# Substitutions in a minibinder designed against a Caulobacter MarR-family regulator

The target was a DNA-binding transcriptional regulator of the MarR family from Caulobacter.

Target sequence: MTPPDQPSPPDAEADVDQGRPLTADDYQALGEFRRAIRQFLAFSEEGARAYGLTSQQHQALLTIKAHPGPDPISIGDLAQSLLIKNHSAVELVARLIERDLVSRRDDDADRRRVVLELRPRGADILETISRRNLGQLRRGADILAEIIEAAHRAAPPSP

Starting binder, 63 residues: MTYKEIIIMLFVVLKENFGMTPKQIAELLDPDGQEFARKYENGELTEEEWKEYRDAQKEVKSL

Structure prediction before any mutation:
């Protein structure tokens, strides 16, 4: 019979995950985790759509709101945060301005830098969506617990 | 994909799509996630941790 394993190598806890070969059960758990995240994203998208925003527009408002001060967020910063090209961010911002959700101005320190702020209507819509989404998330707490459990099954054993 | 990467992906989704604060998210996570959220809120993430955050953003966007 196979003898029991010996103590772990001394350096295993300090290294990157070495991982055993992945089994079919491991692939299933990874798939379940990714599906659960996708369900969360769809949930958020539905909340934004209920108030007339695409997911990207909603994320833009959140990014502008959450941008750490004191300097206001630029269009370039927004593009980087959303992982889109600058010209796509320019078009996105133009649509938000048309709806009176966001305003833009040239930065006094760098005239090529265009900075963004939420308009009161944008801030109000964002708060309404956020309250609705957080309320629904609380009612779905079992789903969140299942996502965390799926994450445990998908992760390699701890070192 | 490591457990830490999974937890950071969840942090990204809750913060960037649900508008939860780091403190609110920390209440839902295990101690490793709570430490990440605390470091994020206090501006204490390392360069490597910021790279992990940006990698998680890319992965979430690909879903």
């Amino acid at each position: 019979m196979t003898p029991p394993d010996q103590p772990s190598p001394p350096d295993a806890e300090a290294d990157v995950d070495q991982g055993r070969p992945l089994t079919a059960d491991d692939y299933q758990a990874l798939g379940e985790f990714r599906r659960a995240i996708r369900q969360f994203l769809a949930f958020s998208e539905e909340g934004a759509r209920a108030y007339g925003l695409t997911s990207q527009q909603h994320q833009a408002l959140l990014t502008i709101k959450a941008h750490p001060g004191p300097d206001p967020i630029s269009i370039g910063d927004l593009a980087q945060s959303l992982l889109i090209k600058n010209h796509s961010a320019v078009e996105l911002v133009a649509r938000l301005i048309e709806r009176d959700l966001v305003s833009r101005r040239d930065d006094d320190a760098d005239r090529r830098r265009v900075v963004l702020e939420l308009r009161p209507r944008g801030a109000d819509i964002l708060e309404t969506i956020s309250r609705r989404n957080l309320g629904q998330l609380r009612r779905g707490a079992d789903i969140l617990a299942e996502i965390i459990e799926a994450a445990h099954r998908a992760a390699p054993p701890s070192p | 994909m490591t457990y830490k990467e999974i937890i950071i992906m969840l942090f990204v989704v809750l913060k960037e799509n649900f508008g939860m604060t780091p403190k609110q998210i920390a209440e839902l996570l295990d101690p490793d996630g709570q430490e990440f959220a605390r470091k994020y809120e206090n501006g204490e993430l390392t360069e490597e941790e910021w790279k992990e955050y940006r990698d998680a953003q890319k992965e979430v966007k690909s879903l």

All structures and outcomes described here were predicted by computation, and none was tested by experiment.

Mutant 1. With N to L at position 17 and L to Q at position 63, the modelled complex seemed far more loosely bound than the start. Binder N17, in helix 1, had touched target L41 and formed a backbone hydrogen bond with S44, while the terminal L63 had rested against target R34, I37 and L41. The mutant had no reliable pose, so neither exchange of polar and nonpolar character could be singled out. The start remained the running best.

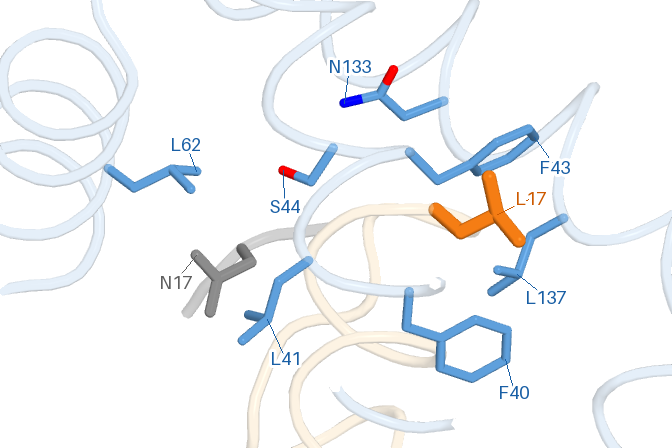
N to L at position 17, overlaid on the earlier pose near target L41, S44 and N133, with the old side chain gray, the new one orange and target residues blue. In every panel, a dashed line is a polar contact in that particular model; the text goes by what most predictions agree on, which may be fewer bonds.

Mutant 2. Substituting L to F at position 14, M to A at position 20 and K to Q at position 58 was predicted to hold the target more tightly. In helix 1, binder L14 had met only target F40, whereas the larger F14 also reached L137 and L144, plausibly filling a hydrophobic space more completely. The loop residue M20 had lain against target L134 and L137, but alanine only grazed L134. Position 58, in helix 4, kept its contact with target L83. The credit could not be divided here, and all three substitutions entered the running best.

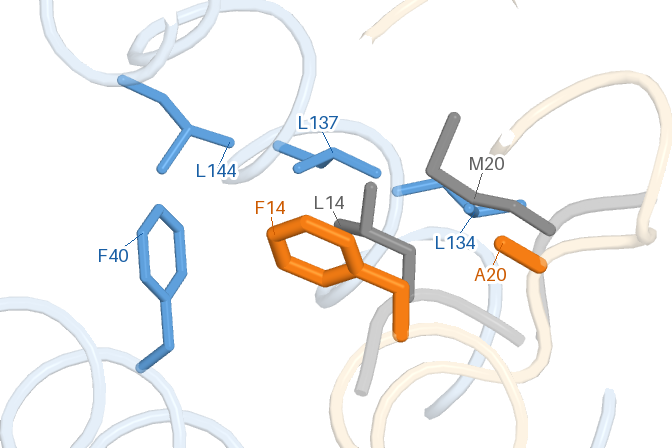
L to F at position 14 and M to A at position 20, with target F40, L134, L137 and L144.

Mutant 3. With F to Y at position 18, the binder was expected to bind more avidly. This helix 1 ring kept its contacts with target F40, S44, N133 and L137, and the added hydroxyl formed a hydrogen bond to the backbone of F40. Tyrosine probably suited this partly polar site because it supplied a polar partner without sacrificing aromatic packing. Elsewhere, binder Y3 gained contact with target I148, and binder L28 with L144. Y18 was carried forward.

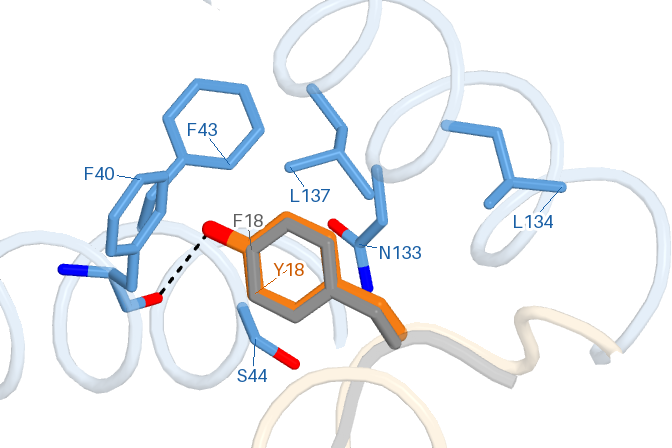
F to Y at position 18, among target F40, S44, N133 and L137.

Mutant 4. Together, T to V at position 2, M to F at position 9 and V to W at position 13 seemed to hurt predicted binding severely. Binder T2 had only brushed target P156, but in helix 1, M9 had lain against F33 and V13 against I37 and L41. No dependable pose was found. Two bulky rings may have crowded a face already fitted by smaller side chains, although none of the substitutions was tested alone. All were discarded.

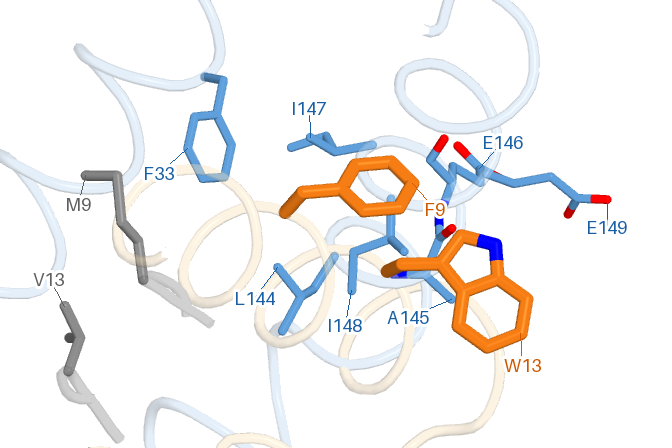
V to W at position 13 and M to F at position 9, overlaid on the earlier pose with target F33, L144, I147 and I148.

Mutant 5. The combination of I to G at position 7, E to D at position 16 and G to K at position 19 was computed to be highly unfavorable for binding. All three binder residues had been peripheral: I7 near target I148, E16 near Q59 and L62, and G19 near L62 and L134. Such light contacts did not explain why the pose became uncertain. Glycine and aspartate are both poor helix formers, so helix 1 may have suffered. The running best was unchanged.

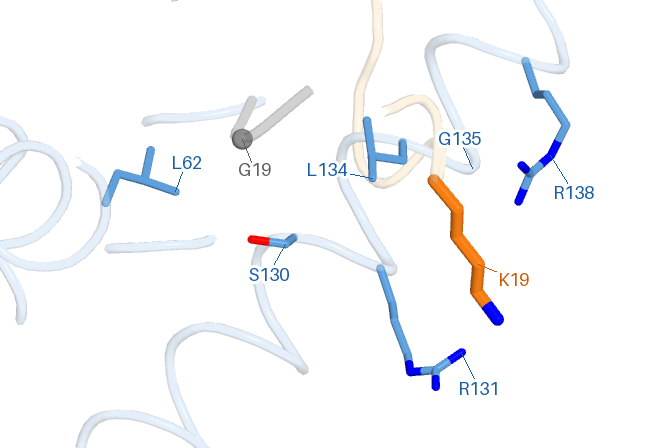
G to K at position 19, overlaid on the earlier pose near target L62, S130 and L134.

Mutant 6. For E to D at position 16 alone, predicted affinity fell far below that of the running best, again without a trustworthy pose. The substitution kept the charge and removed just one methylene from a binder residue that scarcely met target Q59 and L62. It could have accounted for the previous result by itself. Weaker helix formation or a displaced carboxylate was possible, but the contacts offered no explanation. E16 was retained.

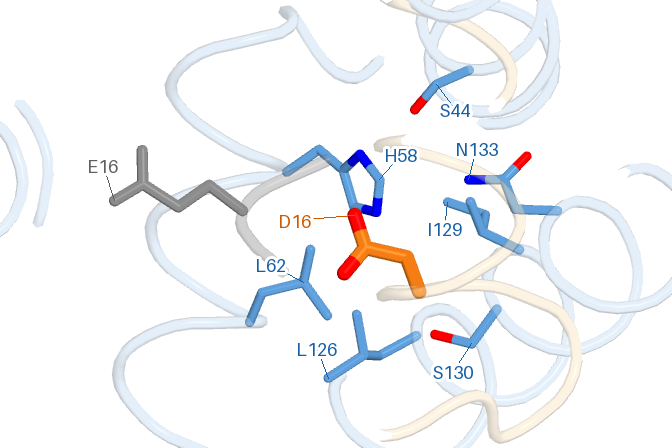
E to D at position 16, overlaid on the earlier pose near target H58, L62 and N133.

Mutant 7. With E to S at position 16, L to Q at position 28 and E to N at position 59, the modelled complex seemed more loosely bound. Binder S16 grazed target Q59 and L62 as glutamate had. In helix 2, Q28 still met target L137 and L144, but brought a polar amide to a hydrophobic surface. In helix 4, N59 lost the salt bridge that E59 had made with target R34 and found no stable partner. Binder Y3 and L10 also lost contact with target I148. Any of these changes could have contributed, and the mutant was set aside.

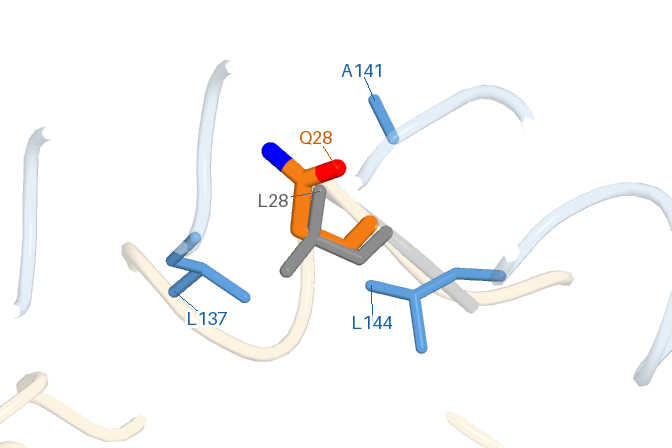
L to Q at position 28, beside target L137, A141 and L144.

Mutant 8. Substituting L to A at position 10 and Q to M at position 24 was predicted to hold the target much more weakly. Binder L10 had projected from helix 1 into a hydrophobic cluster of target F33, I37, L144 and I148, whereas Q24, in helix 2, had only skimmed L134. The mutant could not be placed reliably. A cavity left by alanine was the likelier cause, though this was not isolated. Neither substitution was kept.

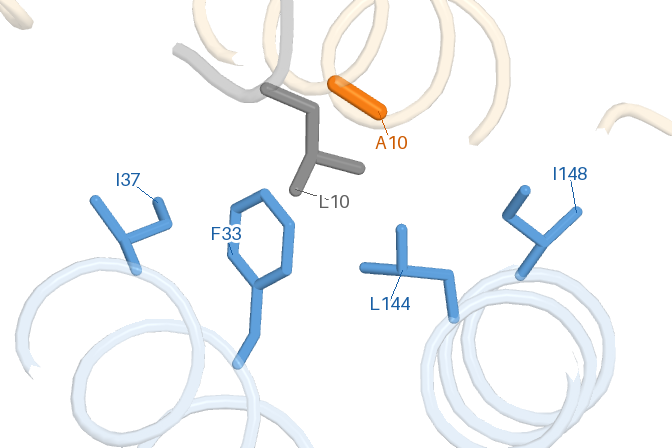
L to A at position 10, with target F33, I37, L144 and I148.

Mutant 9. With G to L at position 19, the binder was expected to bind far less avidly. Binder G19, in the loop after helix 1, had made only glancing contact with target L62 and L134, and the mutant had no settled pose. Since both leucine here and lysine in mutant 5 accompanied large losses, the turn may have needed the backbone freedom or small size of glycine. G19 stayed.

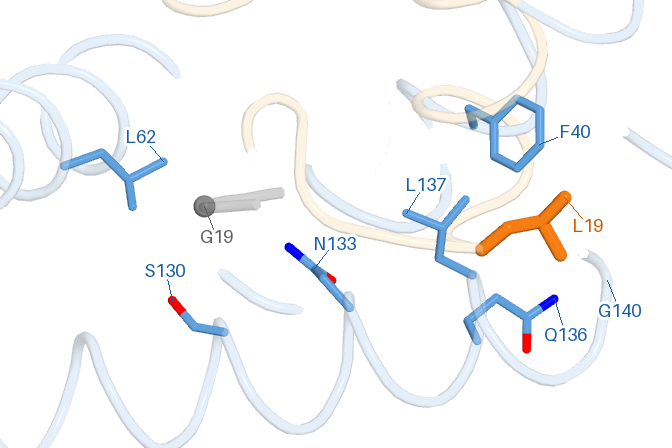
G to L at position 19, overlaid on the earlier pose near target L62, S130, N133 and L137.

Mutant 10. Reverting F to L at position 14 seemed to hurt predicted binding greatly. The binder's ring had spanned target F40, L137 and L144, and without it no credible pose emerged. The result isolated one substitution from mutant 2 and suggested that the design now depended on the reach of phenylalanine, perhaps because A20 no longer covered L137 as methionine had. F14 was retained.

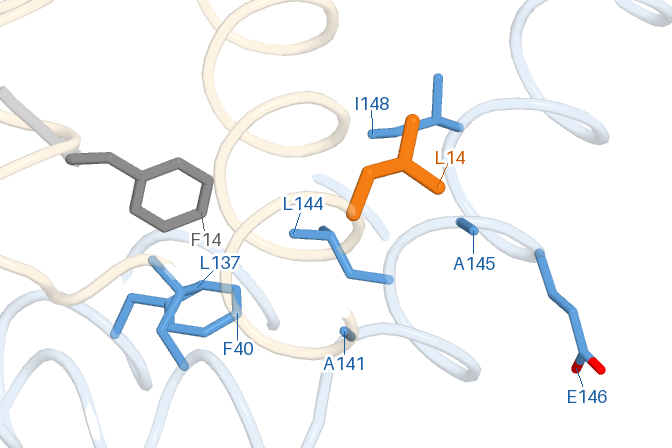
F to L at position 14, overlaid on the earlier pose with target F40, L137 and L144.

Mutant 11. The pair L to I at position 28 and D to E at position 32 was computed to be favorable for binding. Binder L28 had met target L137 and L144, whereas I28 lay against A141, L144 and I148, further along the same helix. Its different branching may have fitted that nonpolar surface better. In helix 3, D32 had lacked a steady partner, and E32 just reached target S158. Binder N17 also gained contact with target Q59, while Y3 lost A151. The two substitutions, never separated, entered the running best together.

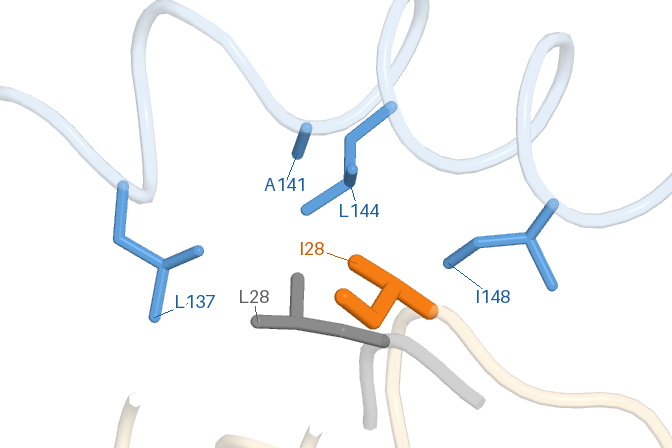
L to I at position 28, with target L137, A141, L144 and I148.

Mutant 12. For L to R at position 63, predicted affinity dropped steeply from the running best. The binder's last residue had rested on target I37 and R38, and the mutant gave no reliable pose. Arginine may have been repelled by target R34 and R38. However, neutral glutamine had also accompanied a large loss in mutant 1, so losing the nonpolar contact with I37 was an explanation that fitted both. L63 was kept.

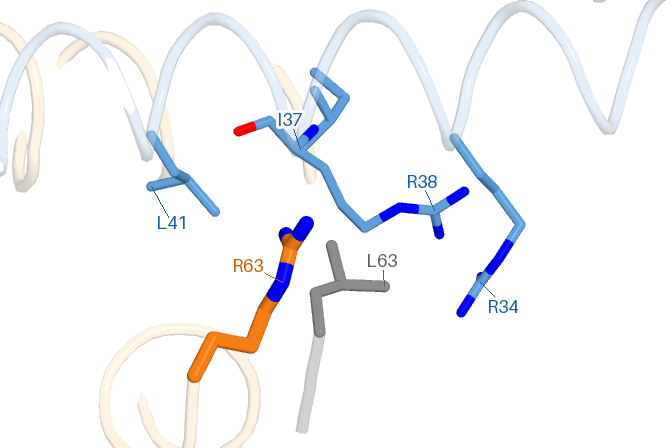
L to R at position 63, overlaid on the earlier pose near target R34, I37, R38 and L41.

Mutant 13. With K to H at position 15, E to D at position 16 and Y to A at position 18, the modelled complex seemed far more loosely bound. A pose persisted, in which binder H15 and D16 stayed at the margin near target L62. A18 still touched target F40 and N133, but lost S44, L137 and the hydrogen bond to the F40 backbone. Removing the ring was probably costly, although D16 alone had caused a large decline in mutant 6. None of the three was adopted.

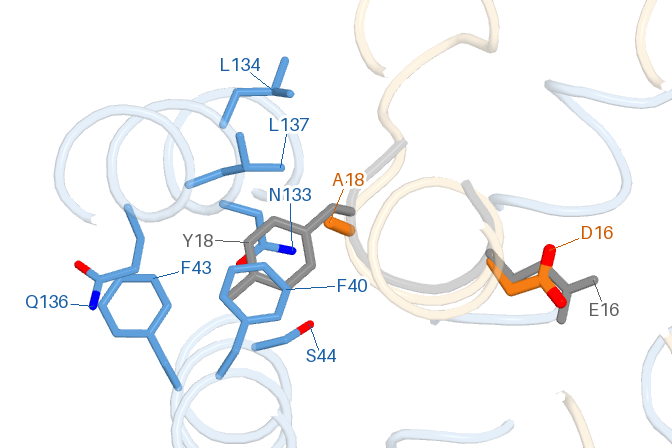
Y to A at position 18 and E to D at position 16, with target F40, S44, N133 and L137.

Mutant 14. Substituting F to L at position 14, now alongside I28 and E32, was predicted to hold the target much more weakly. As in mutant 10, the pose became uncertain without the binder ring that linked target F40 to L137 and L144. The new packing at position 28 evidently did not compensate, and F14 stayed.

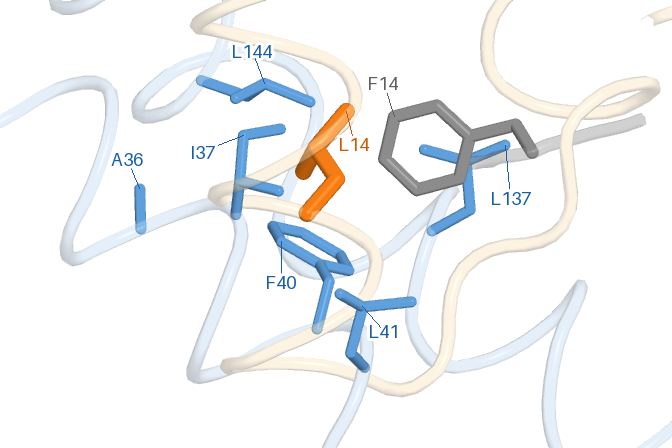
F to L at position 14, overlaid on the earlier pose among target I37, F40, L137 and L144.

Mutant 15. With P to E at position 31, the binder was expected to bind much less avidly. Binder P31, in helix 3, had no lasting contact with the target, so the interface did not explain the absence of a dependable pose. Proline restricts the backbone and may have helped to set the binder's own shape. It was retained.

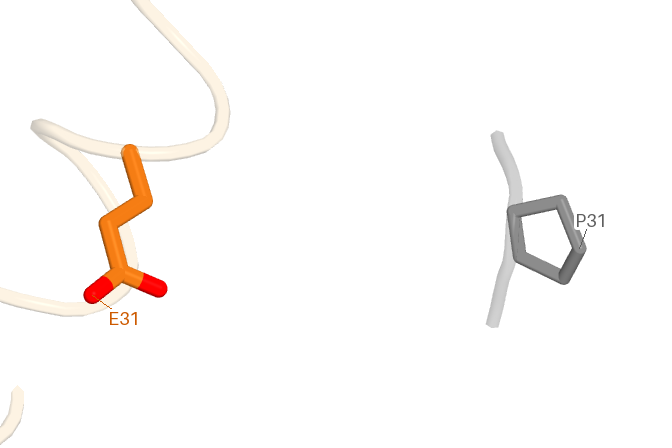
P to E at position 31, overlaid on the earlier pose, with no target residue close enough to be drawn.

Mutant 16. Together, Q to A at position 57 and K to L at position 61 seemed to hurt predicted binding severely. In helix 4, binder Q57 had touched target L83 and hydrogen-bonded to the backbone of S81, while K61 had bonded to the backbone of L83. Neither new side chain could form such bonds, which may explain why no reliable pose was found, though their separate costs were unknown. Both were discarded.

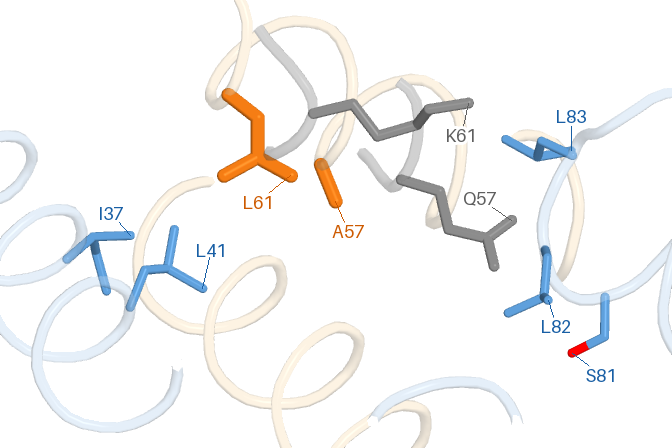
K to L at position 61 and Q to A at position 57, overlaid on the earlier pose near target S81, L82 and L83.

The best design overall was mutant 11, which carried F14, Y18, A20, I28, E32 and Q58. It had a confidently modelled interface and was predicted to bind far better than the start.

Final binder: MTYKEIIIMLFVVFKENYGATPKQIAEILDPEGQEFARKYENGELTEEEWKEYRDAQQEVKSL

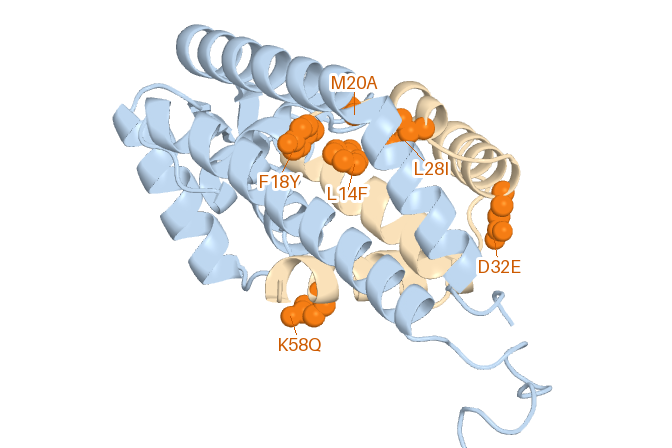
The whole final complex, with the target pale blue, the binder pale orange and side chains that differ from the start as orange spheres.

For this target, the predictions favored a closely fitted hydrophobic face on binder helix 1. Its best-supported features were phenylalanine at position 14, spanning target F40, L137 and L144, and tyrosine at position 18, combining ring packing with a hydrogen bond to the F40 backbone. Combined substitutions also pointed, less directly, to leucine at position 10 against target F33 and I148, moderate-sized nonpolar residues at 9 and 13, and isoleucine at 28 against A141, L144 and I148.

Around that face, the favored design kept leucine at position 63 on target I37, together with polar partners that were tested only in combination: N17 for target S44, Q59 and N133, Q57 and K61 for the backbone at S81 and L83, and E59 for R34. The predictions argued against shrinking the hydrophobic anchors, placing large rings at both 9 and 13, and putting polar side chains at 28 or 63. They also favored keeping binder E16, G19 and P31, where single substitutions were costly despite little or no contact with the target.